# Reading the interface of a minibinder, swap by swap

The surface this binder covers is mostly helical, with a few loop residues, and mixes acidic side chains with small nonpolar and aromatic ones. It belongs to a contact-dependent growth inhibition system immunity protein from Curtobacterium, and the sequence used may be one domain of that protein.

Target sequence: MDFRILTSANVERGAPALWNLLNAVFHADWRDDFDSARKALEADLSQYGSPDKQLVHEEAAELLANDLTDSQVEHFLELSGADLWIESELHMSGRAFARLIFDLTEDAA

Starting minibinder, 91 residues: PSPEEIEIQKALRRQIYALIRDAGRLKARAYAIEKRHPEASERLIAELDALWAQLESLLEEEPPIEVVKKALDEIQKAIEEIEAEIEELAQ

Predicted starting complex, target first:
């Protein structure tokens, strides 16, 4: 995937496992069930088998390896439709958030 | 609506979101087998997109509880069948 030009189509097709994790976990009502984004991610990932976790892990690794800026990672989140403000709600940079997802899925790699 | 109906509606919305997550998770798996099984990948993605659209329609239109329950039972079975096929193809 060419991360230099981010579009909704590029994000979904180029990083479908990561796109889905963000889009489906952080829907409009996710705060009804979780008091933090980390807990929401952990709850969803706990239901993943090894092949599913591996896809997420590889895509997070690709984001980190392509030297995307914090703003580009935030834009990725926006294009995924995630109802999440990582800086204000998690006090994380975009790259720190990508690292979090990478770390949460490391046991499948 | 009664307190009991409110709790049922909340549980059904959680189930809708859980099935959306499953459909998307399986869609990513279908993309991953595209090179080995291009025709199956294309068909499974189309099936998952249709289920996704159906699930989003349930959230938006908020049909009667019994209509939602029936739709979710059918969608759950379809997702289970798709997952089983993906697991077989991924071997």
């Amino acid at each position: 995937m060419d991360f230099r030009i981010l579009t909704s189509a590029n994000v979904e097709r180029g990083a479908p496992a990561l796109w889905n994790l963000l889009n489906a976990v952080f829907h409009a009502d996710w705060r009804d069930d979780f008091d933090s984004a980390r807990k929401a991610l952990e709850a969803d990932l706990s239901q993943y088998g090894s092949p599913d976790k591996q896809l997420v892990h590889e895509e997070a690794a690709e984001l980190l390896a392509n030297d995307l800026t914090d703003s580009q990672v935030e834009h990725f989140l926006e294009l995924s439709g995630a109802d999440l403000w990582i800086e204000s709600e998690l006090h994380m940079s975009g790259r720190a958030f990508a690292r979090l997802i990478f770390d949460l899925t490391e046991d499948a790699a | 609506p009664s307190p009991e109906e409110i709790e049922i509606q909340k549980a059904l919305r959680r189930q809708i979101y859980a099935l959306i997550r499953d459909a998307g998770r399986l869609k990513a798996r279908a993309y991953a087998i595209e090179k080995r099984h291009p025709e199956a990948s294309e068909r499974l993605i189309a099936e998952l997109d249709a289920l996704w659209a159906q699930l989003e329609s349930l959230l938006e239109e908020e049909p009667p509880i019994e209509v939602v329950k029936k739709a979710l039972d059918e969608i759950q079975k379809a997702i289970e069948e798709i997952e089983a096929e993906i697991e077989e193809l991924a071997q």

The binder lays its first helix across this surface, with a smaller contribution from its second. All structures and outcomes here are computed predictions, untested by experiment. Each variant is compared with the parent sequence, meaning the best design up to that point.

## 1. Q9R

If the binder is given Q9R, it will likely bind the target no differently. Gln9, in the first helix, has no lasting contact with the target, and arginine finds none either, so the added charge has no partner across the interface. Gln9 stays.

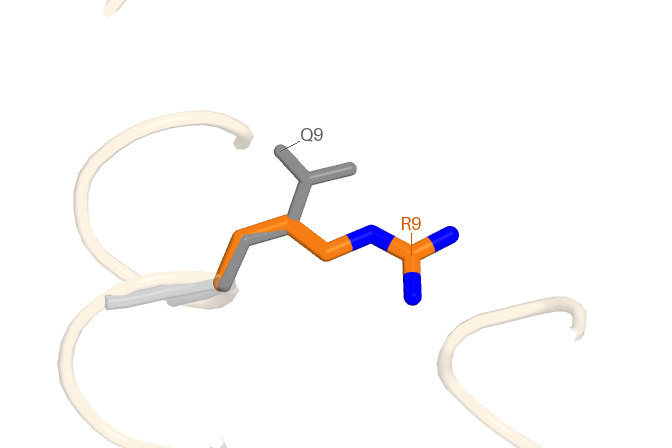
The Q9R site, with no target residue near enough to draw; close-ups show the old side chain in gray, the new one in orange and target residues in blue. In every panel, a dashed line is a polar contact in that particular model; the description keeps to bonds found in a majority of the models.

## 2. K27Y

K27Y on the target: probable impairment, and a large one. Lys27, in the binder's first helix, forms a salt bridge with target Glu12. With tyrosine, the binder cannot be placed reliably, so there are no new contacts to read. Losing the charge, adding a bulky ring, or both could be responsible. Lys27 stays.

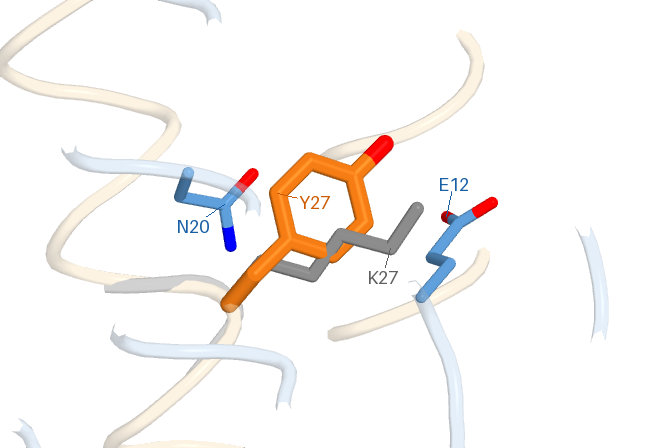
K27Y beside target Glu12 and Asn20.

## 3. Y17N

Our model estimates that Y17N diminishes binding. Tyr17 reaches from the first helix to a target loop, resting against His27 and Asp29 and hydrogen bonding to the latter. The shorter asparagine touches only His27. Losing the Asp29 contact may contribute, though a single swap cannot show that it is required. Tyr17 is kept.

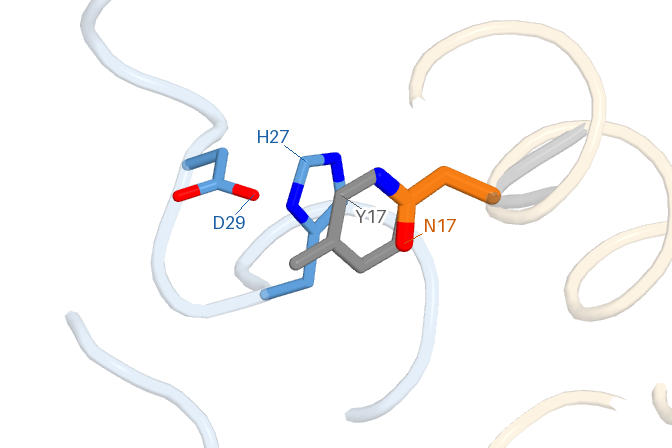
Y17N with target His27 and Asp29.

## 4. R25H

With R25H, the binder will likely bind the target worse. Arg25, in the first helix, lies against target Tyr48 and Asp52 and forms a salt bridge with the aspartate. Histidine touches both and hydrogen bonds to Tyr48, but it is shorter and mostly neutral, and the bridge disappears.

Binder Arg29 also loses its packing against target Asp52 and Leu55, while binder Asp49 comes near the like-charged target Glu12. Poorer charge pairing is a plausible cause, and the swap is dropped.

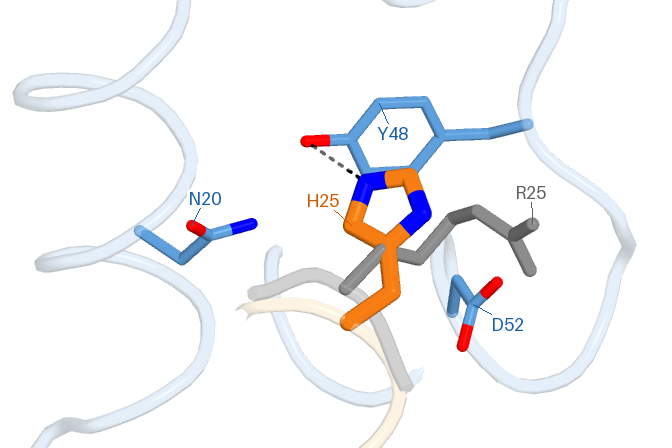
R25H among target Asn20, Tyr48 and Asp52.

## 5. A28L

A28L on the target: probable severe impairment. The methyl group of binder Ala28 sits against Pro16 and Ala17 of a target helix. The leucine variant yields no trustworthy arrangement of the complex. A reasonable inference is that the helices approach too closely here to admit a larger side chain. Ala28 stays.

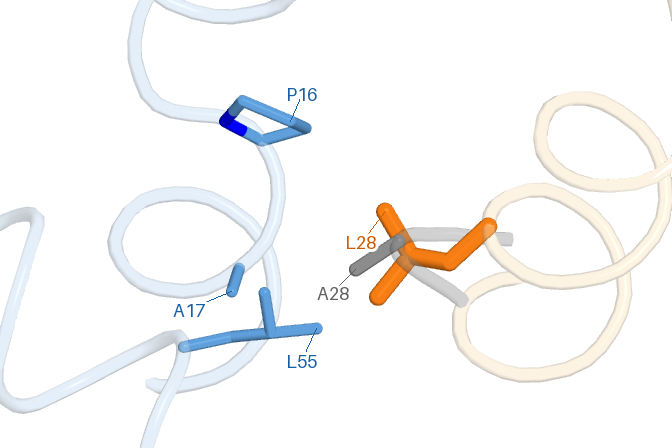
A28L facing target Pro16, Ala17 and Leu55.

## 6. R21K

Our model estimates that R21K leaves binding about the same. Arg21, in the first helix, makes a backbone hydrogen bond with target Asn20, touches Ala24 and Asp44, and forms a salt bridge with Asp44. Lysine preserves all of this, which may explain the tie. It also hydrogen bonds to target Gln47, while binder Arg25 and Arg29 lose some packing. The parent sequence is unchanged.

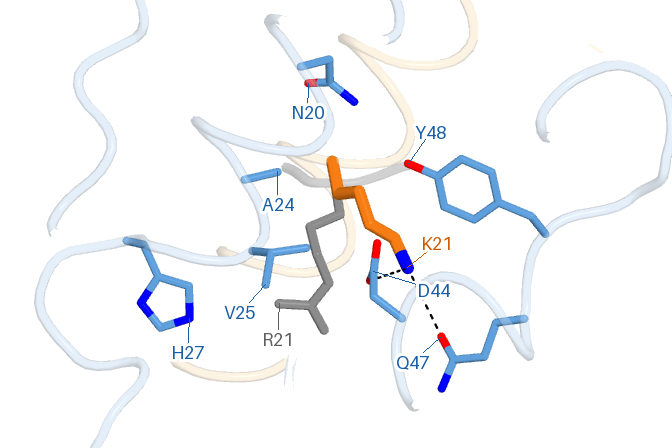
R21K with nearby target residues, including Asn20, Ala24, Asp44 and Gln47.

## 7. R25W

If the binder is given R25W, it is predicted to bind the target worse. Tryptophan covers target Ala17, Tyr48 and Asp52 but cannot pair with the aspartate's charge. Binder Arg29 loses its own bridge to Asp52, and binder Ala28 parts from Ala17, although binder Tyr31 gains packing and a hydrogen bond with target Glu12.

Together with the histidine result, this suggests that Asp52 is better served by a positive charge than by a ring. Arg25 stays.

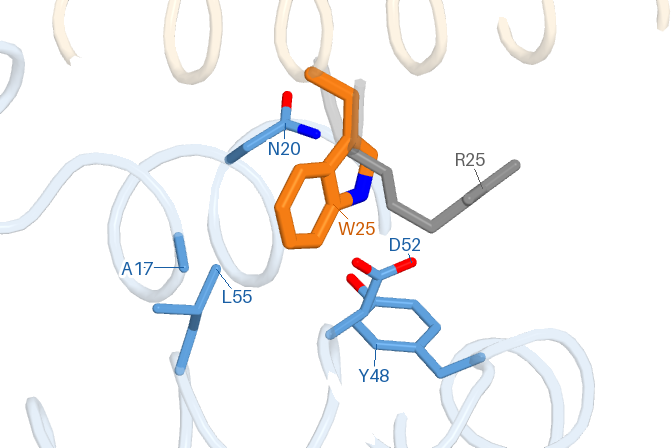
R25W with target residues including Ala17, Tyr48 and Asp52.

## 8. A30V

A30V on the target: probable improvement. Neither alanine nor valine at this first-helix position holds a steady contact with the target, so the contacts do not explain the gain. The larger nonpolar group might alter packing within the binder, but that is conjecture. Val30 enters the parent sequence.

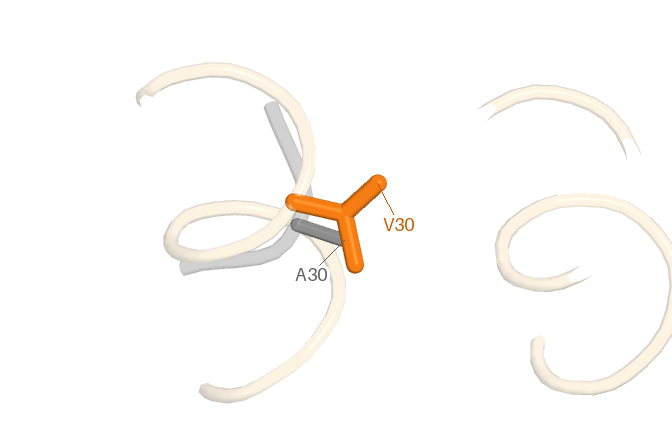
The A30V site, with no target residue close enough to show.

## 9. R21L and E34S

Our model estimates that R21L and E34S together weaken binding. In the current parent sequence, Arg21 bonds with target Asn20, Asp44 and Gln47. Leucine offers only packing, against Ala24, Asp44 and Tyr48. Further along the first helix, Glu34 has a salt bridge with target Arg13 that serine cannot maintain, and binder Trp52 also leaves target Trp19.

Both swaps remove polar interactions, so the cost cannot be assigned to either alone. Neither is kept.

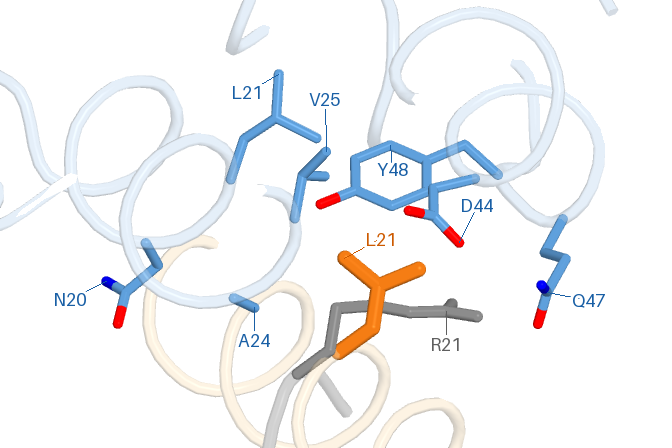
R21L with target residues including Asn20, Ala24, Asp44 and Tyr48.

## 10. G24L

Given G24L, the binder is expected to hold the target less well. Gly24, in the first helix, only grazes target Asn20, whereas leucine presses against Asn20, Asn23 and Ala24. One helical turn away, binder Arg21 picks up target Val25 but loses its hydrogen bonds with Asn20 and Gln47. The extra bulk seems to buy packing at the expense of neighboring polar contacts. Gly24 stays.

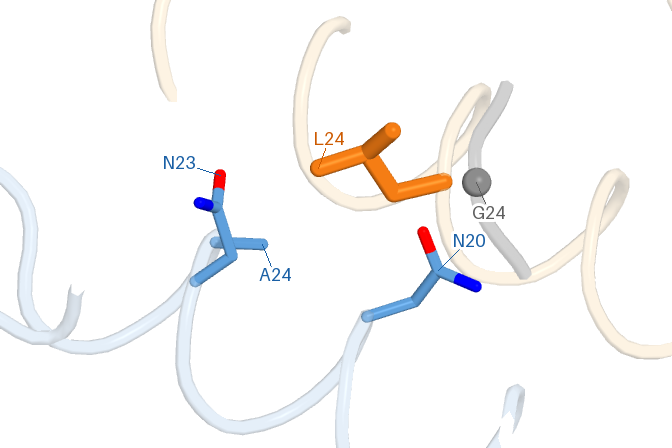
G24L against target Asn20, Asn23 and Ala24.

## 11. R21N

R21N on the target: probable improvement, by a wide margin. Asparagine gives up arginine's salt bridge with target Asp44 and its hydrogen bond to Gln47. It keeps the backbone hydrogen bond with Asn20 and the contact with Ala24, and makes new hydrogen bonds to Asn20 and Asp44.

An amide can both donate and accept hydrogen bonds, and a short side chain has less freedom to lose on binding. Those properties may suit this spot better than the long, charged arm of arginine or lysine. Asn21 joins the parent sequence.

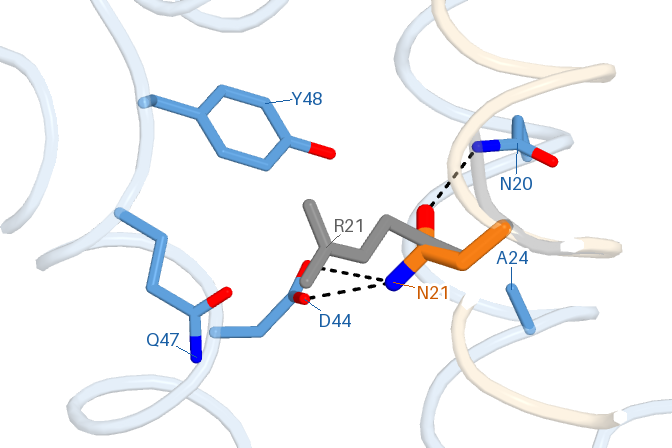
R21N with target Asn20, Ala24, Asp44, Gln47 and Tyr48.

## 12. S41A and W52R

Our model estimates that S41A and W52R together boost binding. Both lie in the second helix, where position 41 has no stable target contact before or after. Trp52 rests on target Trp19; arginine keeps that contact and adds a salt bridge with target Glu12, against which binder Lys27 now packs as well.

The new charge pair is an appealing explanation, but alanine also favors helix formation, and neither swap is tested alone. Both are carried forward.

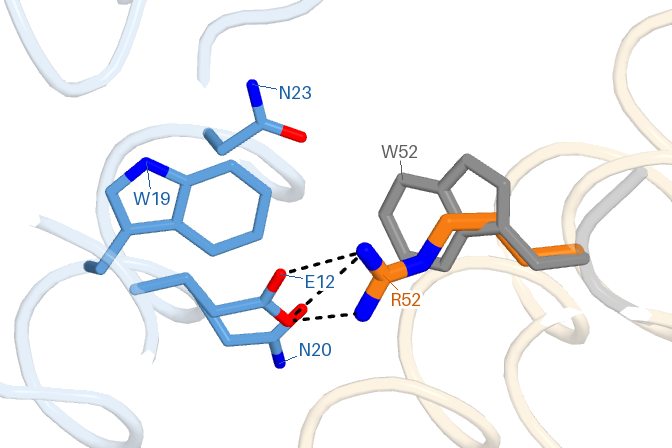
W52R near target Glu12, Trp19, Asn20 and Asn23.

## 13. Y31W

If the binder is given Y31W, it is predicted to bind about as well as before. Tyr31, in the first helix, lies against target Arg13 and Pro16. Tryptophan does the same and extends to target Glu12, while binder Lys27 loses its packing there. Either aromatic ring appears adequate for this patch, and Tyr31 stays.

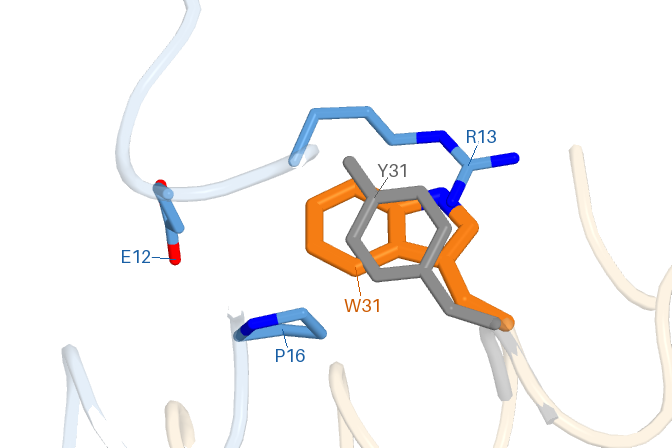
Y31W over target Glu12, Arg13 and Pro16.

## 14. Y17T and I20N

Y17T with I20N on the target: probable impairment. Threonine loses the tyrosine's hold on target His27 and Asp29. Binder position 20, also in the first helix, only brushes target Asn20 with either side chain. Elsewhere, binder Arg13 loses its bridge to target Asp29, and binder Arg14 and Arg52 stop packing against target Asp33 and Trp19, respectively.

The lost contacts are conspicuous, but replacing a nonpolar isoleucine with asparagine could also unsettle the binder's own helix. This variant cannot separate the effects, and both swaps are dropped.

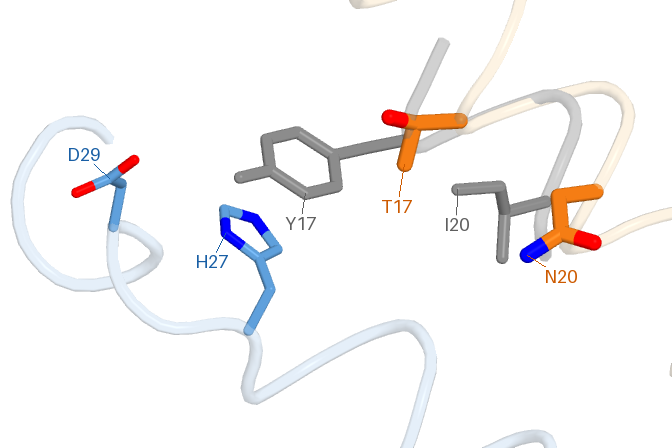
Y17T and I20N with target His27 and Asp29.

## 15. R14H

Our model estimates that R14H does not appreciably change binding. Arg14, in the first helix, lies against target Asp33 and forms a salt bridge with it. Histidine stays in contact and substitutes a hydrogen bond, so a polar partner may be enough here, in contrast to position 25. Arg14 remains.

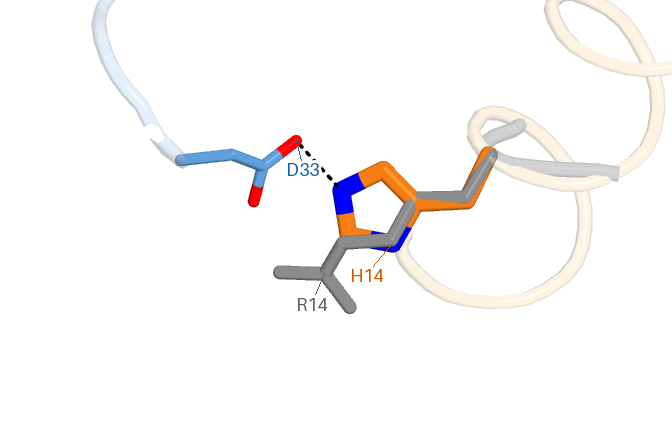
R14H next to target Asp33.

## 16. P3E

With P3E, the binder is expected to bind no differently. Pro3 sits at the start of the first helix, and neither it nor glutamate engages the target, which is consistent with a neutral result. The parent sequence keeps proline.

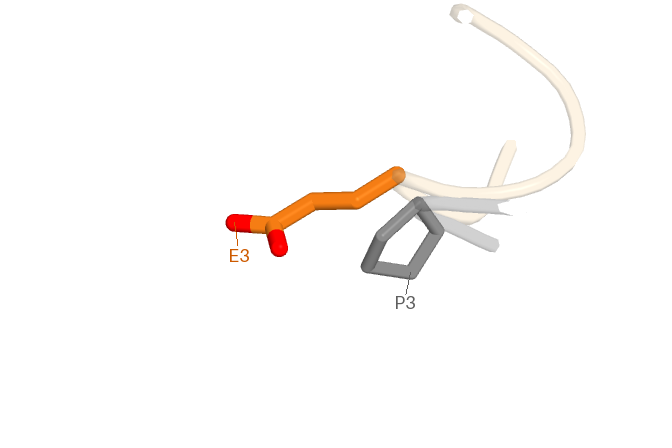
The P3E site, with no target residue within drawing range.

## 17. N21T

N21T on the target: probable impairment, and a steep one. Threonine retains the backbone hydrogen bond with target Asn20 and the contact with Ala24, but lacks asparagine's further hydrogen bonds to Asn20 and Asp44. Binder Ala32 also loses touch with target Leu55. Being small and polar is apparently insufficient; the reach and geometry of the amide seem to matter. Asn21 stays.

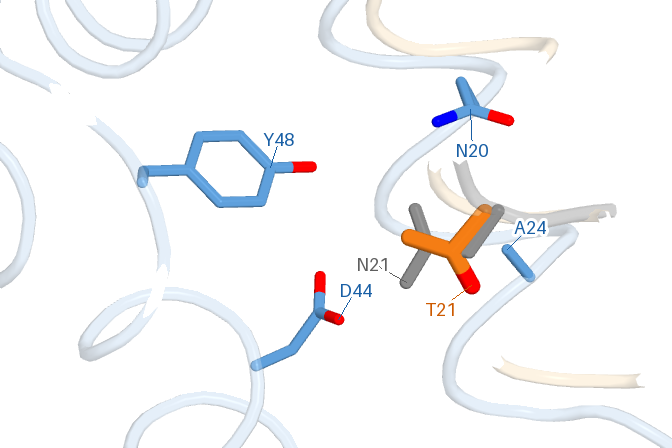
N21T among target Asn20, Ala24, Asp44 and Tyr48.

## 18. Y17S

Our model estimates that Y17S leaves binding essentially unchanged. Serine gives up the contacts with target His27 and Asp29, and binder Arg13, Arg14 and Arg52 suffer the same losses as in variant 14. The contacts do not explain why this is tolerated.

The result casts suspicion on I20N in variant 14, although threonine and serine need not behave alike. It also shows that the Asp29 contact is dispensable in this prediction, so the cost of Y17N may reflect asparagine itself or the earlier parent sequence. Tyr17 is retained.

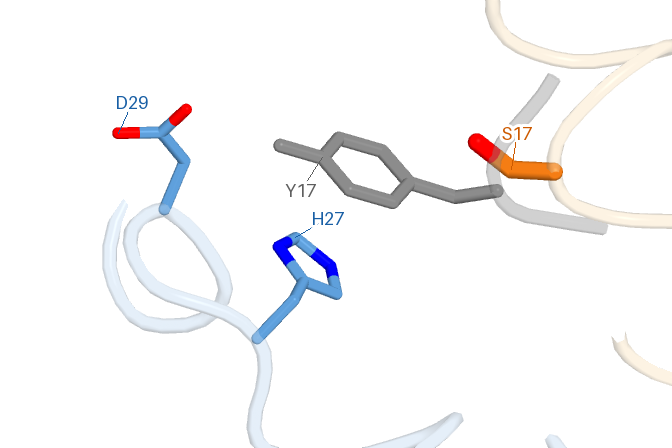
Y17S beside target His27 and Asp29.

## The final design and what the target wants

The best design is variant 12, which carries R21N, A30V, S41A and W52R and is predicted to bind far better than the start, with a confidently modelled interface.

Final sequence: PSPEEIEIQKALRRQIYALINDAGRLKARVYAIEKRHPEAAERLIAELDALRAQLESLLEEEPPIEVVKKALDEIQKAIEEIEAEIEELAQ

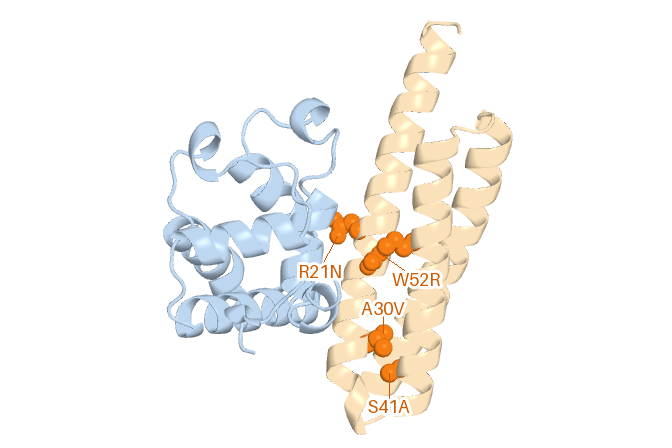
The whole final complex, with the target in pale blue, the binder in pale orange and the side chains that differ from the start as orange spheres.

The predictions favor an interface carried by binder positions 21 to 28 of the first helix. At 21 they prefer asparagine, hydrogen bonded to target Asn20 and Asp44. At 25 and 27 they favor long, positive side chains facing target Asp52 and Glu12. Binder Arg29 and Arg52 pair with those same acids, though Arg29 is never varied and Arg52 is tested only alongside Ala41. At 24 and 28, close against a target helix, they favor the small glycine and alanine.

Around this center there is more latitude: position 31 accepts tyrosine or tryptophan, 14 accepts arginine or histidine, and 17 accepts tyrosine or serine, though not every replacement. Valine is preferred to alanine at 30 despite having no steady target contact.

The predictions argue against bulk at 24 or 28, against rings in place of the positive charges at 25 and 27, and against trading the amide at 21 for threonine.